Client: The target is the osmotically inducible protein OsmC from Silvanigrellaceae: MSFNLIGQLVVPQSTELTHVYSGTKIKTTPPLDNGGDGSAFSPTDLFAISLGACATTIMSMFAQKNKIPLEHIRFEVDKIMSASPRKIAKIMVKFYIKSSASDDDFKRIMGAGKACPVRVTIQNSVEIEEEYLRV

The starting minibinder is: NNYSPAEVEAMLKVLRRQRHAVGIKMLAVLQKLFKDDGSTALDKEYNRQFDALAKKHFAIQDQIAELQ

Predicted structure:
Amino acid sequence: MSFNLIGQLVVPQSTELTHVYSGTKIKTTPPLDNGGDGSAFSPTDLFAISLGACATTIMSMFAQKNKIPLEHIRFEVDKIMSASPRKIAKIMVKFYIKSSASDDDFKRIMGAGKACPVRVTIQNSVEIEEEYLRV
Amino acid sequence: NNYSPAEVEAMLKVLRRQRHAVGIKMLAVLQKLFKDDGSTALDKEYNRQFDALAKKHFAIQDQIAELQ
Repeated sequence: MSFNLIGQLVVPQSTELTHVYSGTKIKTTPPLDNGGDGSAFSPTDLFAISLGACATTIMSMFAQKNKIPLEHIRFEVDKIMSASPRKIAKIMVKFYIKSSASDDDFKRIMGAGKACPVRVTIQNSVEIEEEYLRV
Repeated sequence: NNYSPAEVEAMLKVLRRQRHAVGIKMLAVLQKLFKDDGSTALDKEYNRQFDALAKKHFAIQDQIAELQ
């Protein structure tokens, strides 16, 4: 079996990650508060932002399947680290959603965002705080 | 609200577990909705199931917010 997600060290402490099927690449570096230069996503940044990306994808798929107007989604993610041990304690996500949908349909879109695979995977290990703003 | 801090913590733990269980069911229904081949009857049924679960999820979330 060939792995579709591969990575390698880029000396001294960066990684290059490849999604083989698409050829897409991502660089990581350690964050500023853990010995890095902050020049790219840290691994924990990728972990945290994946929640926003996943919820956005699910909301878009739900709206498209149900023919609900959804013009745009933008999101911001903040991660809160614990110190002992160093791990992600909390992920905060703010969604900015432009939609001409009814109030009821807009609430259904938000519900879809709360049901994404990343959320279900992590929500017993990481505190999640979400805010949905209609723009 | 005459609940002690210990009582509130216990109630939150139960509500969070219930919210998680509802969230799992919501995701399972969405996967079926996204994968169906466009049958209008199946779309209506999966949306009905999802909407009922989402209402329950929001209600539990409101109960959690009330205790916090």

Consultant: All structures and outcomes here come from predictions, not from measurements of binding.

Client: What happens with binder mutations L to P at position 27, L to K at 30 and D to L at 43?

Consultant: This variant scores far below the start, which remains the current lead. Originally, L27 and L30 in helix 1 cover target F62, A112, A115, P117 and V120, while D43 in helix 2 pairs with target K65. The variant cannot be placed reliably, so helix disruption by proline and burial of lysine's charge are only possible explanations.

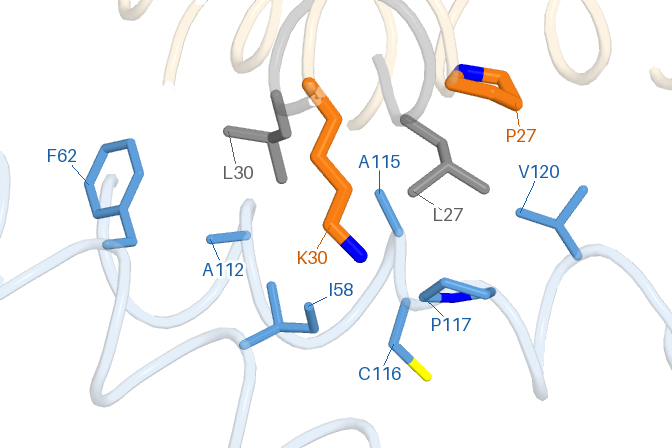
L to P at position 27 and L to K at 30, old side chains gray and new orange, with target residues including F62 and P117 in blue. Dashes in these pictures mark polar contacts in a single prediction; some don't hold up in repeat predictions, and the text doesn't count them.

Client: And F to M at position 34?

Consultant: It ranks lower. F34, in helix 1, rests against target I58, M61 and F62; methionine trades I58 for K65. A flexible chain probably fills this hydrophobic patch less well than a ring.

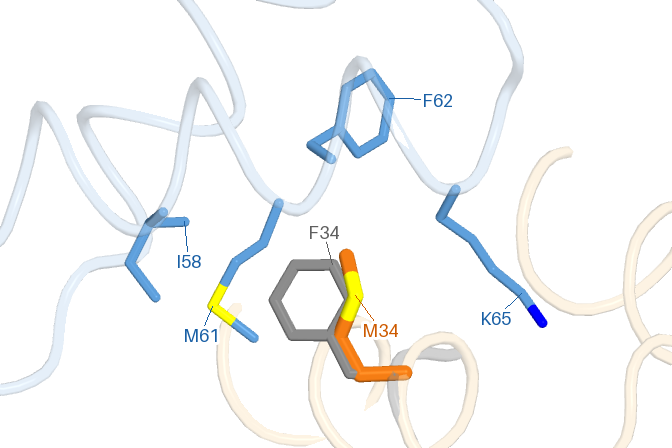
F to M at position 34, beside target I58, M61, F62 and K65.

Client: What about F to Y at position 50?

Consultant: That is predicted to strengthen binding, and the variant becomes the current lead. This helix 2 ring stays against target F62 and A112 and exchanges G111 for R108. Its new hydroxyl hydrogen-bonds to the backbone of R108 and A112, which likely explains the gain.

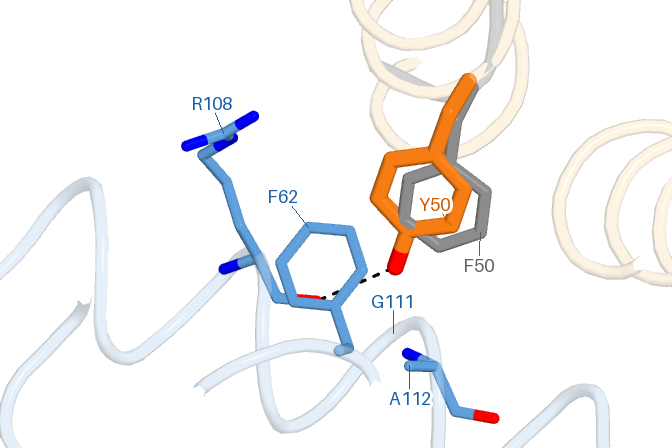
F to Y at position 50, with target F62, R108, G111 and A112.

Client: How about H to S at position 20, L to F at 27 and L to V at 30?

Consultant: Together they score far below the current lead. Serine loses histidine's hydrogen bonds to target Q123 and N124, and valine no longer reaches target F62 and A112, although phenylalanine adds target A115. The shorter side chains may be responsible, but no mutation is isolated.

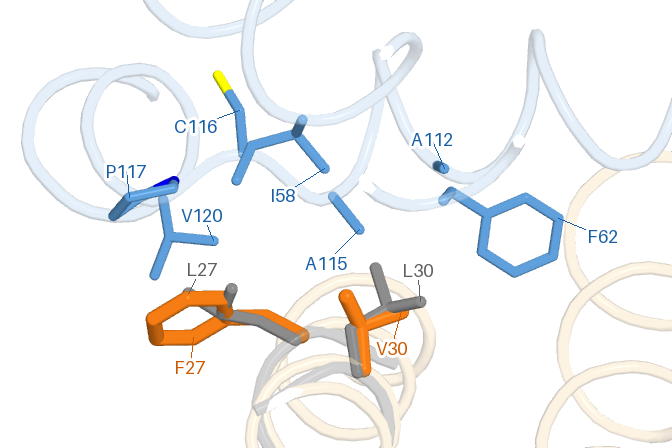
L to F at position 27 and L to V at 30, near target F62, A112, A115 and P117.

Client: What does L to E at position 33 do?

Consultant: It is predicted to be very harmful. L33, in helix 1, lies against target F62 and K65. Glutamate keeps K65 and hydrogen-bonds to target N66, but leaves F62. The polar bond apparently cannot replace hydrophobic cover over that ring.

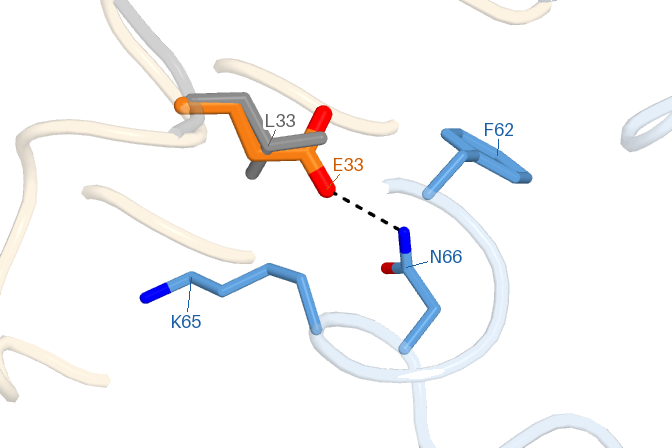
L to E at position 33, beside target F62, K65 and N66.

Client: And F to Y at position 34?

Consultant: This variant scores below the current lead. Tyrosine hydrogen-bonds to the backbone of target I58 and F62 but gives up packing against I58, and binder H20 loses target N124. Nonpolar fit seems to matter more here than added hydrogen bonds.

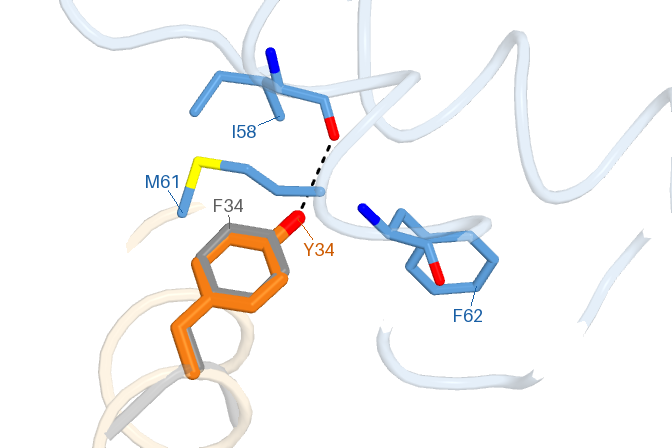
F to Y at position 34, with target I58, M61 and F62.

Client: What of R to E at position 19, L to F at 27 and L to H at 30?

Consultant: The combination ranks far lower. E19 replaces a like-charge encounter with target R119 by a salt bridge. However, F27 shifts from target V120 to I58, H30 puts a polar ring against target F62 and A112, and binder H20 loses its hydrogen bonds to target Q123 and N124. Those changes may outweigh the better charge pairing, though their effects cannot be separated.

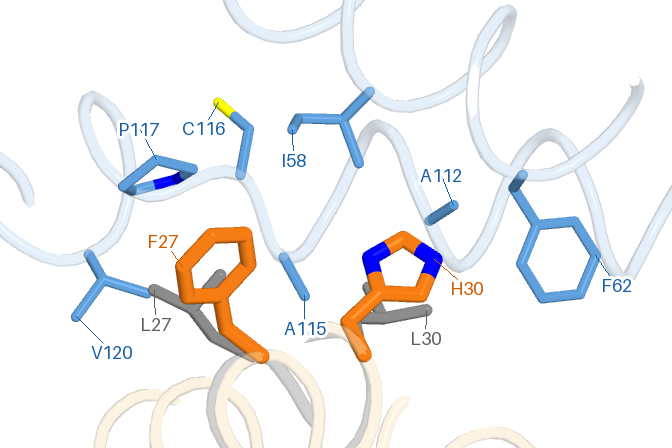
L to F at position 27 and L to H at 30, near target I58, F62, P117 and V120.

Client: And G to V at position 23, Y to W at 50 and D to E at 51?

Consultant: They are predicted to weaken binding greatly. V23 reaches target R119, and E51 preserves the salt bridge to target R108. W50 still sits against target F62, R108 and A112 but lacks tyrosine's backbone hydrogen bonds. That loss is a plausible cause, though the other mutations may contribute.

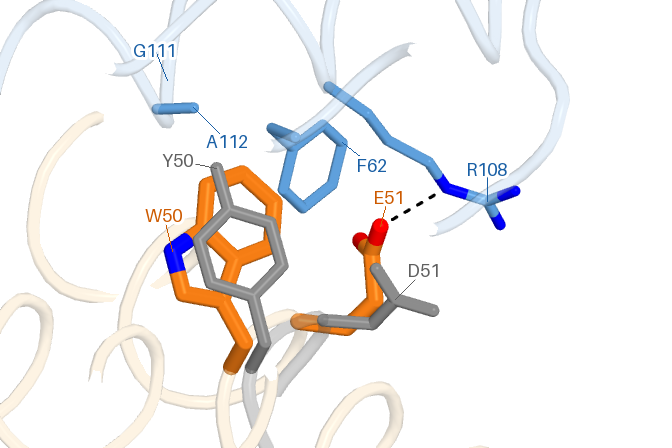
Y to W at position 50 and D to E at 51, with target F62, R108, G111 and A112.

Client: How do H to Y at position 20, L to Y at 33 and G to S at 38 fare?

Consultant: They rank lower. Y20 touches target V120, Q123 and N124 without histidine's hydrogen bonds. Y33 bonds to target K65 and N66 but leaves F62, as glutamate does. In the binder's loop, S38 makes no lasting contact and D36 loses its salt bridge to target K65. Any of these losses could matter.

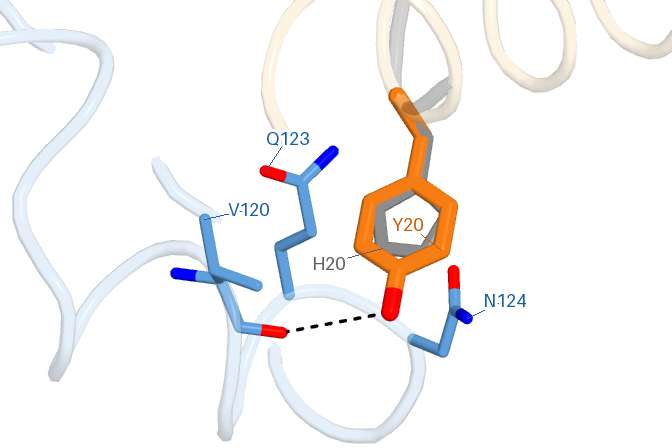
H to Y at position 20, beside target V120, Q123 and N124.

Client: What about F to W at position 34?

Consultant: It is predicted to be harmful. The larger ring keeps target I58 and M61 but loses F62. Like methionine and tyrosine, it covers only part of the patch, suggesting that phenylalanine's shape is what fits.

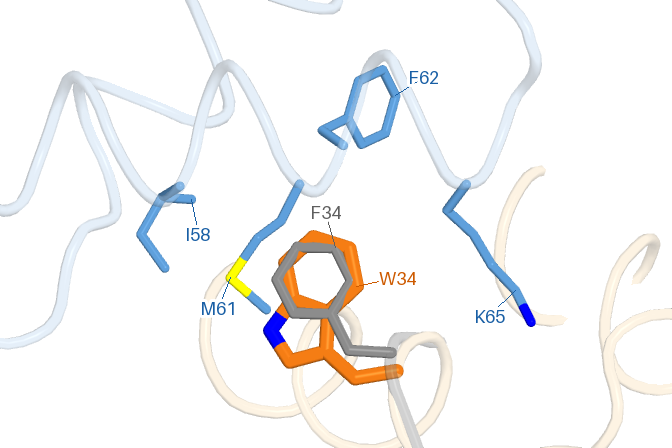
F to W at position 34, with target I58, M61, F62 and K65.

Client: And H to K at position 20?

Consultant: This variant scores above the current lead and replaces it. Histidine hydrogen-bonds to target Q123 and N124; lysine keeps a bond to N124 and engages the backbone of Q123. Further along helix 1, I24 gains target V120 and L27 regains target A115, so the flexible donor may let the helix settle better.

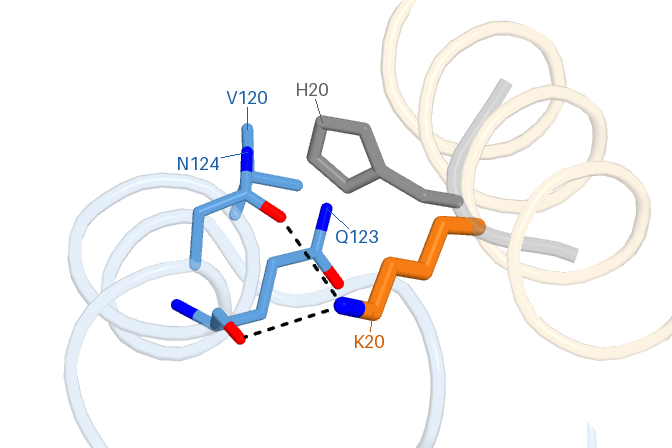
H to K at position 20, near target V120, Q123 and N124.

Client: What does E to A at position 66 do?

Consultant: It is predicted to be harmless, ranking about level, and is not carried forward. Neither side chain at this helix 2 position makes sustained contact with the target, which probably explains the indifference.

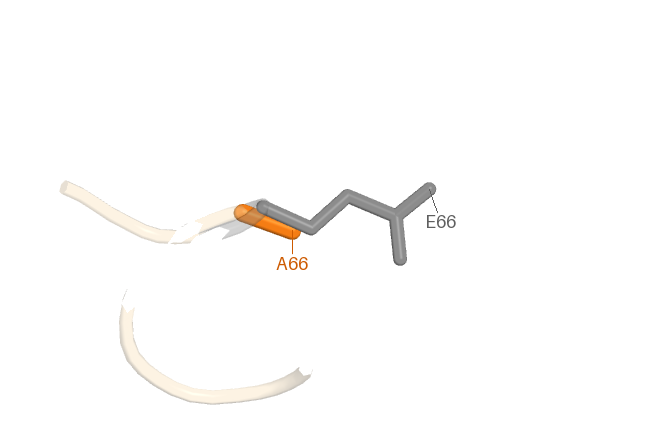
E to A at position 66, with no target residue close enough to draw.

Client: How about G to W at position 23?

Consultant: That ranks lower. Glycine, in helix 1, only grazes target A115. Tryptophan reaches target K114 and R119, but binder L27 loses target C116 and binder F58 loses K114. The bulk seems to displace neighboring contacts.

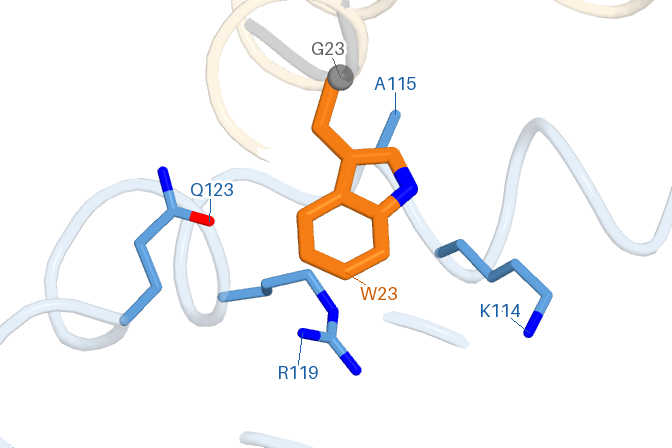
G to W at position 23, among target K114, A115, R119 and Q123.

Client: And Y to L at position 50?

Consultant: Binding is predicted to weaken sharply. Leucine retains only target F62, giving up both packing and backbone hydrogen bonds at R108 and A112. Binder K20 also loses its bond to target Q123. This site appears to need tyrosine's reach and hydroxyl.

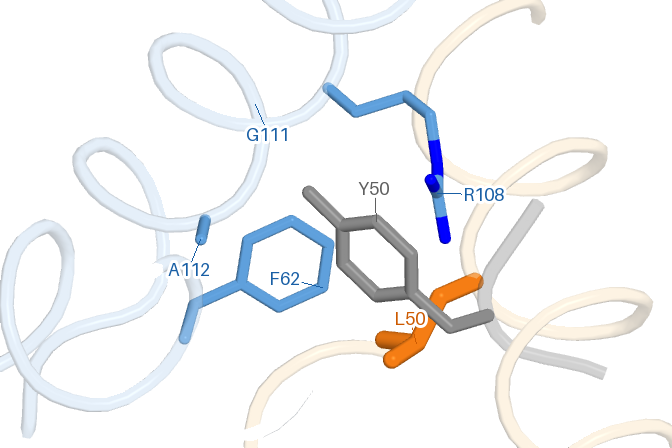
Y to L at position 50, with target F62, R108, G111 and A112.

Client: What about Q to M at position 31, D to N at 36 and Q to E at 61?

Consultant: The set is predicted to be helpful, and all three enter the current lead. M31 brushes target I58, where glutamine has no stable contact. In the loop, N36 exchanges a salt bridge with target K65 for a hydrogen bond from its own backbone. In helix 2, E61 turns a hydrogen bond with target K114 into a salt bridge with added packing. That pairing may help, but no variant tests it alone.

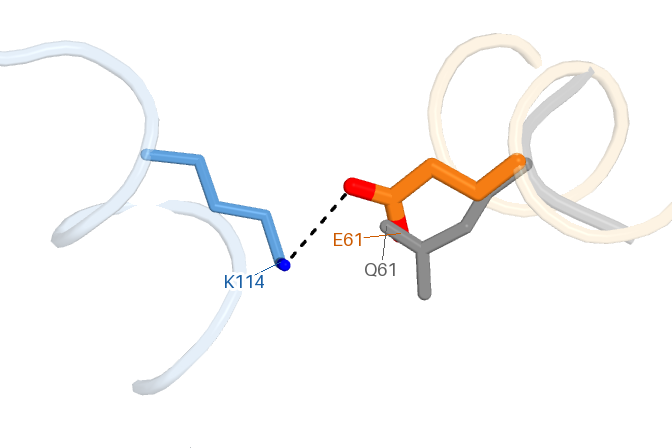
Q to E at position 61, beside target K114.

Client: And L to F at position 30?

Consultant: It scores far below the current lead. Phenylalanine keeps target F62 and A112 and adds I58 and A115. Meanwhile binder F34 loses I58, binder L27 loses A115, and binder K20 loses its bond to the backbone of target Q123. The ring probably crowds out its neighbors.

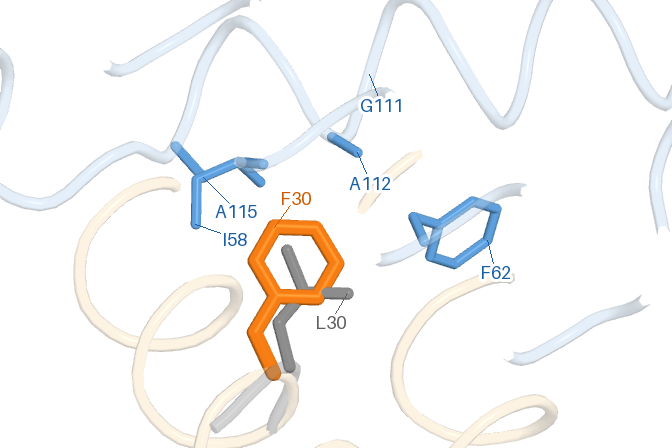
L to F at position 30, among target I58, F62, A112 and A115.

Client: Which design ranks highest overall?

Consultant: The one combining H to K at position 20, Q to M at 31, D to N at 36, F to Y at 50 and Q to E at 61. It scores far above the start, with a confidently predicted interface: NNYSPAEVEAMLKVLRRQRKAVGIKMLAVLMKLFKNDGSTALDKEYNRQYDALAKKHFAIEDQIAELQ

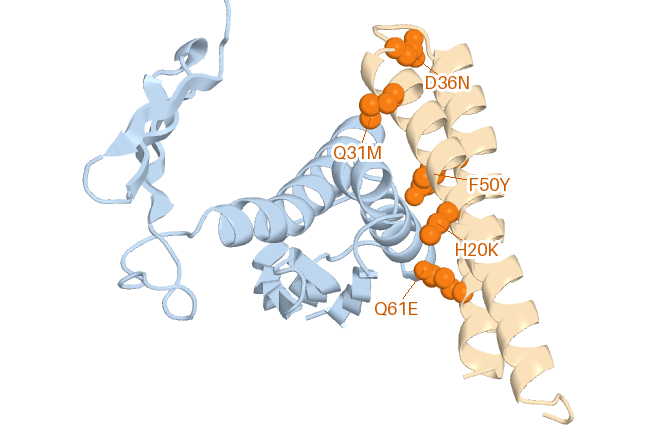
The whole final complex, target pale blue and binder pale orange, with side chains that differ from the start as orange spheres.

Client: What does this target want from a binder?

Consultant: The predictions favor a closely fitted hydrophobic face on helix 1: L27 against target A115, P117 and V120, L30 and L33 around target F62, and F34 spanning target I58, M61 and F62. On helix 2, they favor tyrosine at 50, which combines ring packing with hydrogen bonds to the target backbone, while F58 lies against target M110 and G111.

Around that core, they favor lysine at 20 bonding to target Q123 and N124. The top design also sets acidic D43, D51 and E61 opposite target K65, R108 and K114, respectively, though none is tested alone. The predictions argue against bulky rings at 23 or 30, glutamate at 33, and replacing F34 or Y50. An added contact often fails to pay when it costs existing packing.